Side-chain substitutions in a minibinder against a VOC domain-containing protein

The target was a VOC domain-containing protein from Gammaproteobacteria, possibly a single domain of the full protein.

Target sequence: MIINHISIGTKDVVAAVAFYDAVFETLSIKRSHYIDGIAAAYGDSFEFWIGCPCENSPTNGNGSHVAFNASNTEAVDNFYKVAIENGATCSGKPNLRPEYGEGYYAAYVLDLDGNKIEAVFNQF

The starting binder was a helical miniprotein of 88 residues: SESAAEVERRARRVFRQAGSLFSFIDGQGLLGRKTLQAKRDMVEELREVVRVLQRKSSNRRLKRQKERDLRRFERQFREYEREYRRSQ

The two are predicted to dock like this:
């Protein structure tokens, strides 16, 4: 695997953790570590971090996003539904994306801090 | 009880967790009481994992490797703790 770990920023760690706990459950991703009020890690080897930067307000980096694997189309649908219910902004409803290949099924949201995230199922 | 293979897999996983945690804390420039405690707790977990590995695994190369890695994390923790104390 090419990526050892990723870190994204939040201005409100408590709210972000509540959001990601709910959203990642749809993808069978568990919170694996928590530093109270500072940061949380997700994934069996702490692959994904969310936390508040030390010196500056977080930025979401225009043009960046993280795509998470989903097990099937239902997981993608649930990812989107749960994200919206928990305050995310729609950035692309669950749908086939044939421009990315036959069977590419994905949804996109902006999290509570404006970070773009995607759930994707590659059927073929 | 855990098998030798299970102990070895857990040791590798916990050391990956330690690398991620130290890298995250340092990479974000975090230096405080809670992140100090997080590193301390991680080092204690590494010590426990190495102790179990020493007792239950016959893989001498892995055991030596993880002993060296543990000493590196312990050194990094002591340096971090000194930096924290200087910042008080």
């Amino acid at each position: 695997m090419i990526i050892n770990h990723i870190s994204i920023g939040t201005k409100d760690v408590v709210a972000a953790v509540a959001f990601y706990d709910a959203v990642f459950e749809t993808l069978s991703i568990k919170r694996s570590h928590y530093i109270d009020g500072i940061a949380a890690a997700y994934g069996d080897s702490f692959e994904f971090w969310i936390g508040c930067p030390c010196e500056n307000s977080p930025t979401n980096g225009n043009g960046s996003h993280v795509a998470f694997n989903a097990s099937n189309t239902e997981a993608v649908d649930n990812f989107y539904k749960v994200a919206i219910e928990n305050g995310a902004t729609c950035s692309g409803k669950p749908n086939l994306r044939p421009e990315y290949g036959e069977g590419y099924y994905a949804a996109y949201v902006l999290d509570l801090d404006g970070n773009k995230i995607e759930a994707v199922f590659n059927q073929f | 009880s855990e098998s030798a293979a299970e102990v070895e897999r857990r040791a590798r996983r916990v050391f990956r967790q330690a690398g991620s945690l130290f890298s995250f804390i340092d990479g974000q420039g975090l230096l405080g009481r809670k992140t100090l405690q997080a590193k301390r707790d991680m080092v204690e977990e590494l010590r426990e994992v190495v102790r179990v590995l020493q007792r239950k695994s016959s893989n001498r190369r892995l055991k030596r490797q993880k002993e060296r890695d543990l000493r590196r994390f312990e050194r990094q923790f002591r340096e971090y703790e000194r930096e924290y104390r200087r910042s008080q």

The site on the target spanned strands bearing Ser7, His33, Ile35, Ile38, Ala39 and Trp49, and loops bearing His5, Asp36, Asp44, Ser45 and Phe46. The binder faced it with its first two helices and the loop between them. All structures and binding outcomes here were computed, and none was measured.

Each mutant was made from the working design, the best one so far, and compared with it. Substituted residues always belong to the binder, and the partners they touched belong to the target.

1. Q17I replaced a glutamine in helix 1 that hydrogen-bonded to the target's Asp44 backbone and lay against Ser45 and Phe46, while G29M replaced a loop glycine that grazed Cys54. The mutant was expected to be a much weaker binder. It could not be placed reliably on the target. Isoleucine's side chain cannot form the hydrogen bond, and losing glycine may also have strained the loop.

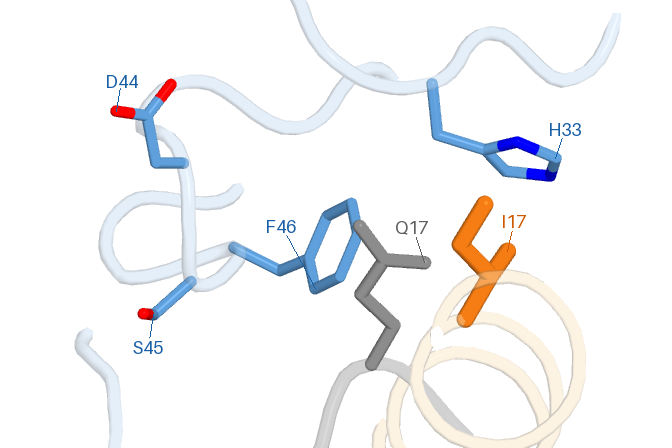
Q17I beside target Asp44, Ser45 and Phe46, with the old side chain gray, the new one orange and target residues blue. Dashes in these pictures mark polar contacts in a single prediction; only those that persist from model to model count as bonds in the text.

2. S20A and F24R altered helix 1. Ser20 had hydrogen-bonded to the target's Trp49 and Phe46 backbone, and Phe24 had rested on Ser7, Ala39 and Trp49. A far weaker binder was expected, and no dependable pose emerged. Removing the hydroxyl or putting a charge on a largely nonpolar patch could each have been responsible.

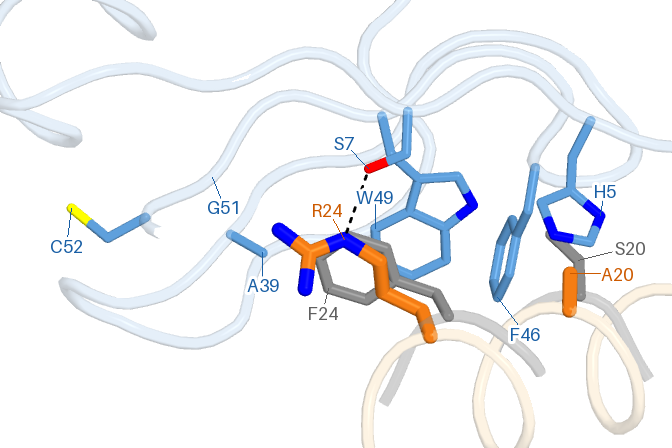
S20A and F24R with target Ser7, Ala39, Phe46 and Trp49.

3. L21F and Q28E changed a helix 1 leucine lying against target His33, Phe46 and Trp49, and a glutamine hydrogen-bonded to Ser7. This mutant was expected to be a weaker binder. Phe21 added contact with Ile35, but Glu28 only brushed the target, and the binder's Ser20 stopped packing against Phe46. The rigid ring may have crowded its neighbor.

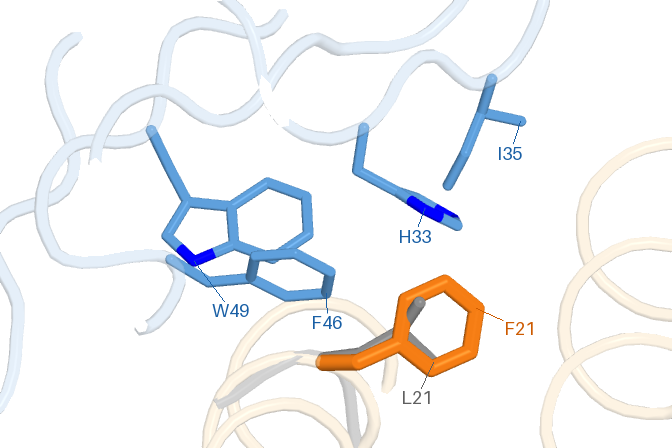
L21F among target His33, Ile35, Phe46 and Trp49.

4. S20M and L21Y enlarged adjacent residues that both touched the target's Phe46 and Trp49. The pair was expected to make a much weaker binder, with no credible bound arrangement. Methionine lacks serine's hydroxyl, and two larger side chains probably fitted poorly so close to the target.

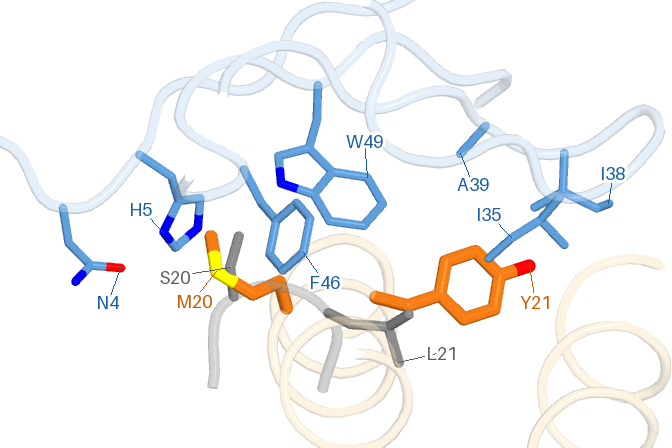
S20M and L21Y near target His5, Ile35, Phe46 and Trp49.

5. L21M replaced the leucine against target His33, Phe46 and Trp49, and F24Y added a hydroxyl to the ring over Ser7, Ala39 and Trp49. Expected to be a stronger binder, this mutant became the working design. Both positions kept their partners, and the binder's Arg13 gained contact with Asp44. Flexible methionine may have settled better among the rings, although its effect could not be separated from tyrosine's.

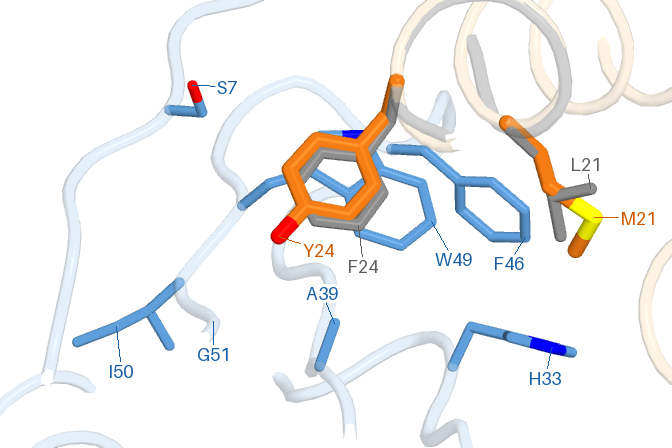
L21M and F24Y with target Ser7, His33, Ala39, Phe46 and Trp49.

6. R13F and R16Y exchanged two helix 1 arginines for aromatic residues. Arg13 had touched target Asp44, and Arg16 had hydrogen-bonded to Ser45. The expectation was a far weaker binder, for which no reliable pose was found. Long, positive side chains probably suited this polar, acidic loop better than rings did.

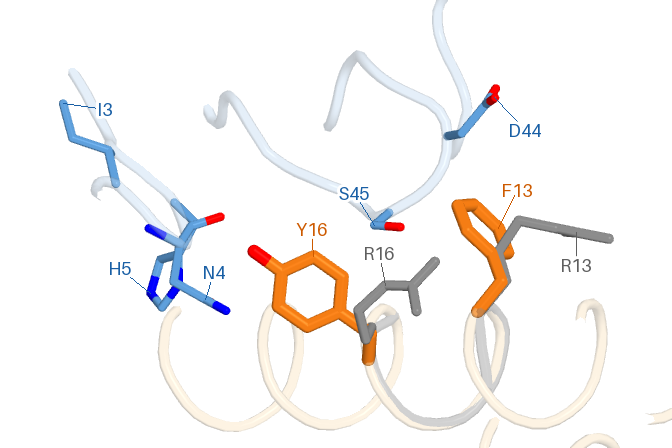
R13F and R16Y, laid onto the earlier design's pose, near target His5, Asp44 and Ser45.

7. Q28I replaced a glutamine that by now only skimmed target Ser7, Pro53 and Cys54, and M42F replaced a helix 2 methionine that grazed Phe46. The result was expected to be a weaker binder. Ile28 remained peripheral, while Phe42 packed against His33 and Phe46. These contacts did not explain the decline.

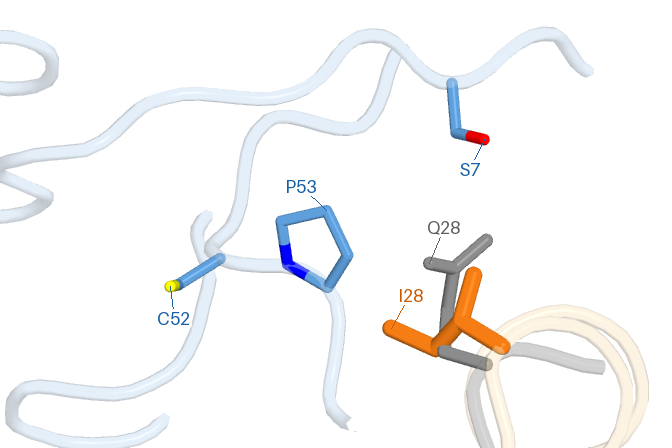
Q28I near target Ser7, Cys52 and Pro53.

8. Q17M, S20L and Q28M made three polar positions hydrophobic. Gln17 and Ser20 had hydrogen-bonded to the target backbone at Asp44 and Phe46, respectively, whereas Gln28 made only glancing contact. This mutant was expected to be a much weaker binder and had no trustworthy pose. The likely cost was covering backbone groups without supplying hydrogen-bond partners.

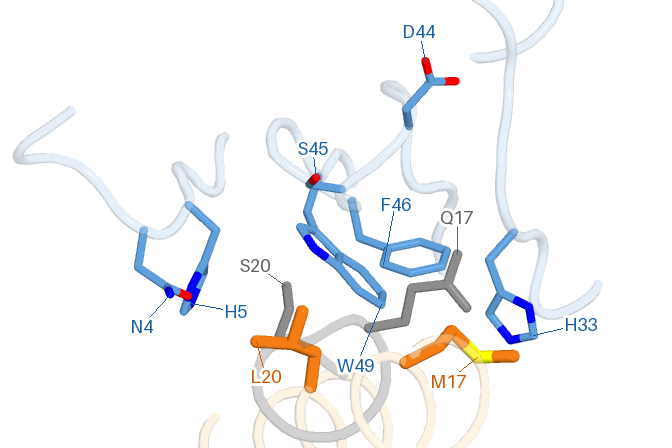
Q17M and S20L with target Asp44, Ser45, Phe46 and Trp49.

9. R13K, S20M and Y24I changed the arginine beside target Asp44, the serine bonded to Phe46 and Trp49, and the ring over Ser7, Ala39 and Trp49. Together they were expected to give a far weaker binder. Its position on the target was uncertain. Lysine preserved the charge, so suspicion fell mainly on the lost serine hydroxyl and aromatic surface.

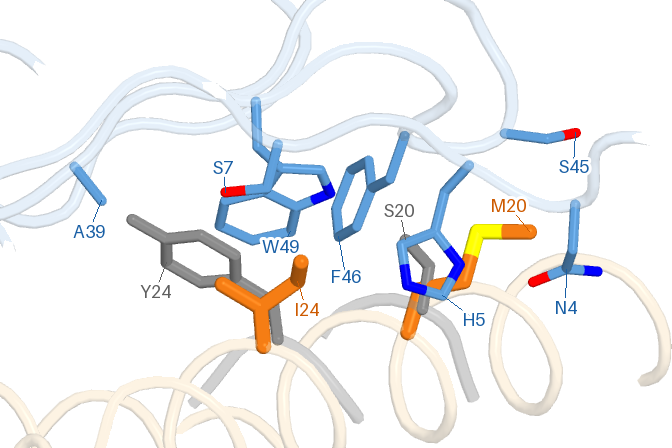
S20M and Y24I with target Ser7, Ala39, Phe46 and Trp49.

10. L30M replaced a loop leucine resting on target Ile38, and Q76E changed a helix 3 residue with no lasting target contact. The mutant was expected to be a stronger binder, and both substitutions were carried forward. Met30 touched Cys54 as well as Ile38. Its longer reach offered a plausible explanation, though an indirect effect of Glu76 remained possible.

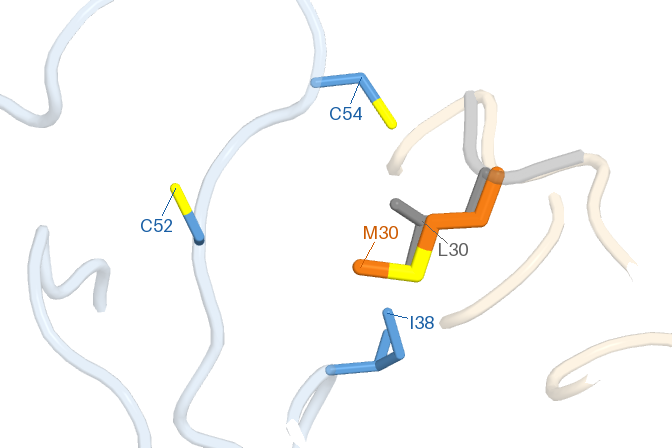
L30M beside target Ile38, Cys52 and Cys54.

11. R16S, M21Y and Q28S altered the arginine bonded to target Ser45, the methionine against His33, Phe46 and Trp49, and the glutamine skimming Ser7. A much weaker binder was expected, and no convincing complex was obtained. Ser16 was probably too short to reach Ser45, and tyrosine may have been too bulky at position 21.

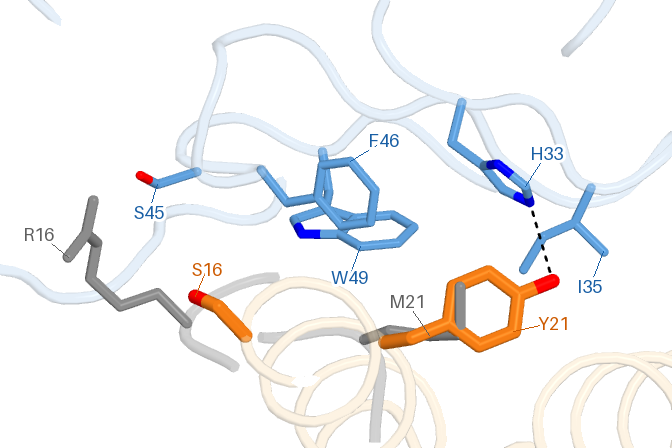
R16S and M21Y with target His33, Ser45, Phe46 and Trp49.

12. S3T, near the amino terminus, and Q37E, in helix 2, changed residues without persistent target contacts. The mutant was expected to bind about as well as the working design and was not adopted. Neither new side chain engaged the target, which probably accounted for the lack of effect.

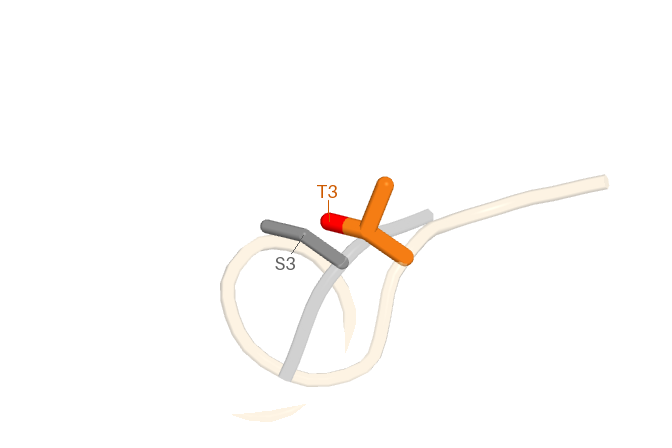
S3T, with no target residue near enough to be drawn.

13. Q28Y and M30W introduced large rings where glutamine had brushed target Ser7, Pro53 and Cys54 and methionine had lain against Ile38 and Cys54. This combination was expected to be a weaker binder. Tyr28 hydrogen-bonded to Ser7 and met Pro53, and Trp30 kept methionine's partners, but the binder's Thr35 lost contact with the target's Ile35. The added bulk may have displaced helix 2.

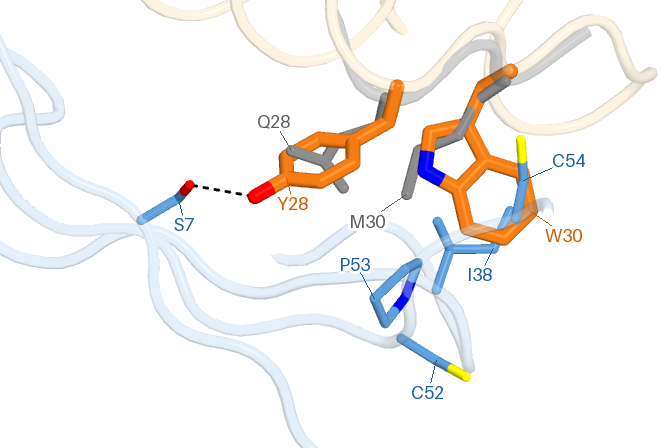
Q28Y and M30W with target Ser7, Ile38, Pro53 and Cys54.

14. I25L replaced a helix 1 isoleucine against target Ile35, and Q28E placed a charge where glutamine lightly touched Ser7, Pro53 and Cys54. Expected binding was essentially unchanged, and the working design was retained. Both new residues reproduced the old contacts, suggesting that these positions tolerated replacements of similar size.

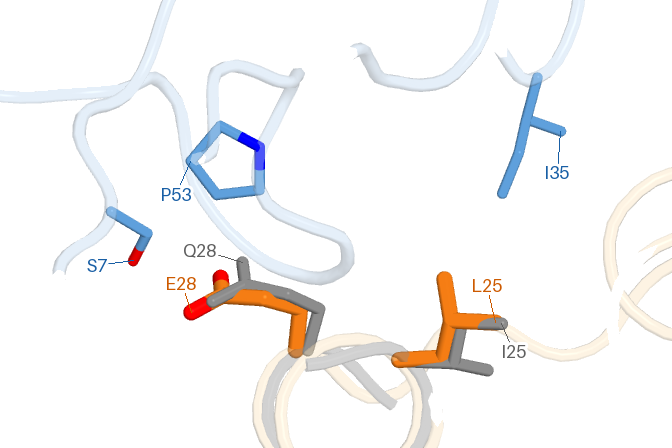
I25L and Q28E near target Ser7, Ile35 and Pro53.

15. S20N lengthened the serine bonded to target Phe46 and Trp49, while M21A shortened the methionine against those residues and His33. The mutant was expected to be a far weaker binder. Asn20 touched Phe46 but made neither hydrogen bond, and Ala21 touched only Ile35. The binder's Gln17 switched from the Asp44 backbone to that of Ser32, and its Arg13 and Arg16 lost their links to Asp44 and Ser45. Helix 1 had apparently slipped along the site.

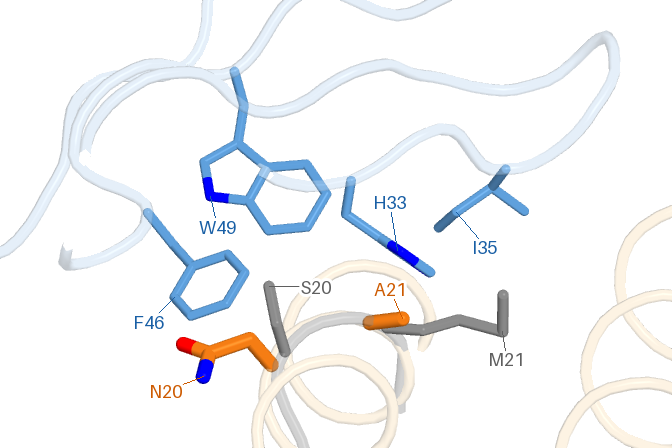
S20N and M21A, with the old binder laid onto the new pose, near target His33, Ile35, Phe46 and Trp49.

16. Q17L removed the amide bonded to the target's Asp44 backbone, and M42V shortened the methionine grazing Phe46. A much weaker binder was expected. Leu17 lay against His33 and Phe46, and Val42 had no lasting partner. The binder's Arg13 now bonded to the Asp44 backbone and its Arg16 met Phe46, but its Ser20 lost the hydrogen bond to Phe46 and its Met21 no longer packed there. Gln17 may therefore have helped to position its neighbors.

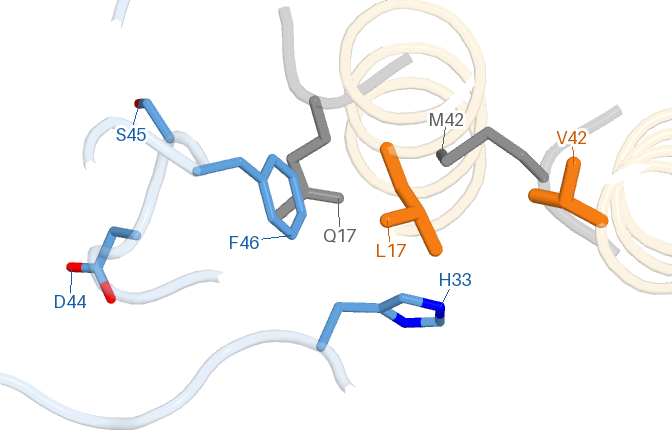
Q17L and M42V with target His33, Asp44, Ser45 and Phe46.

17. M42K replaced the same methionine at the edge of target Phe46. It came with V50Y in helix 2 and K66A in helix 3, both at positions lacking regular target contact. This mutant was expected to be a stronger binder, and all three substitutions entered the working design. Lys42 packed against Phe46, perhaps laying its methylene chain along the ring while leaving its charge exposed. Tyr50 and Ala66 stayed out of the interface but might have contributed through the fold.

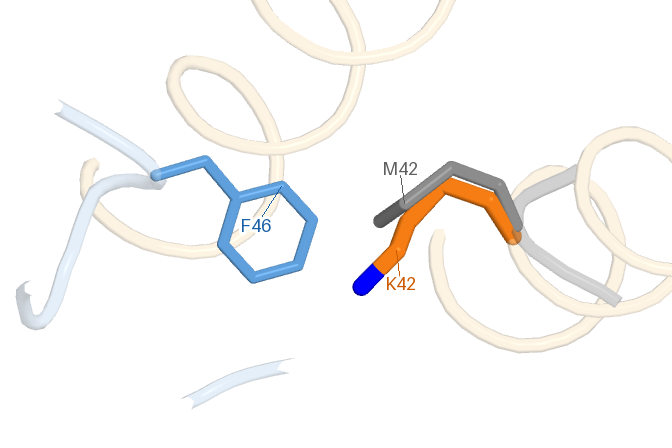
M42K beside target Phe46.

18. Q17N shortened the glutamine bonded to the target's Asp44 backbone, and K42R replaced the lysine against Phe46. The pair was expected to yield a far weaker binder. Asn17 kept glutamine's contacts, Arg42 added a hydrogen bond to His33, and the binder's Gln28 gained one to Ser7. However, its Ser20 lost both hydrogen bonds, and its Arg13 left Asp44. A small shift of helix 1 may have cost more than the new bonds supplied.

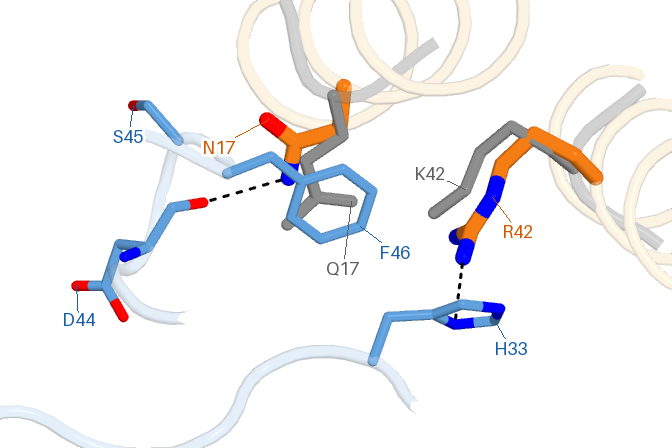
Q17N and K42R with target His33, Asp44, Ser45 and Phe46.

19. R13M removed the positive charge beside target Asp44, and M21Y replaced the methionine against His33, Phe46 and Trp49. The mutant was expected to be a much weaker binder. Like the other Tyr21 mutants, it could not be positioned with confidence. That pattern suggested crowding by the ring, although tyrosine was never tested alone.

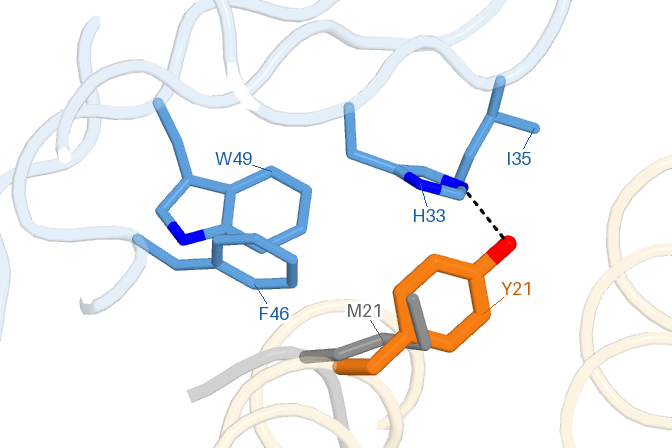
M21Y among target His33, Ile35, Phe46 and Trp49.

The best design overall was mutant 17, which carried L21M, F24Y, L30M, M42K, V50Y, K66A and Q76E. It was expected to be a far stronger binder than the starting design, and its interface was predicted with confidence.

Final sequence: SESAAEVERRARRVFRQAGSMFSYIDGQGMLGRKTLQAKRDKVEELREVYRVLQRKSSNRRLKRQAERDLRRFEREFREYEREYRRSQ

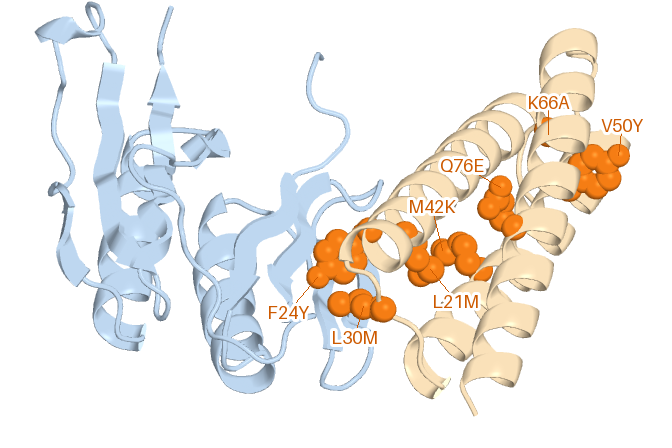
The final complex, with the target pale blue, the binder pale orange and side chains that differ from the start shown as orange spheres.

The predictions favored a binder whose first helix combined precisely placed hydrogen bonds with packing around the target's Phe46 and Trp49. Gln17 supplied an amide that reached the target's Asp44 backbone, and Ser20 supplied a small hydroxyl for the Phe46 backbone and Trp49. Every mutant that changed either was expected to be much weaker, as were those that changed the binder's Arg13 or Arg16 beside the acidic loop, although all carried more than one substitution.

For packing, the favored binder had a flexible methionine at 21, an aromatic ring at 24, an aliphatic residue at 25 against target Ile35, and methionine at 30 against target Ile38. Its second helix contributed Lys34 in a salt bridge with Asp36, the small Thr35 and Ala38 against Ile35, and Lys42 against Phe46. The predictions disfavored mutants with rings at binder positions 21 or 42, bulky aromatics at both 28 and 30, or hydrophobic replacements at 17 and 20. Extra contacts brought no predicted benefit when they came at the expense of those made by the binder's Ser20.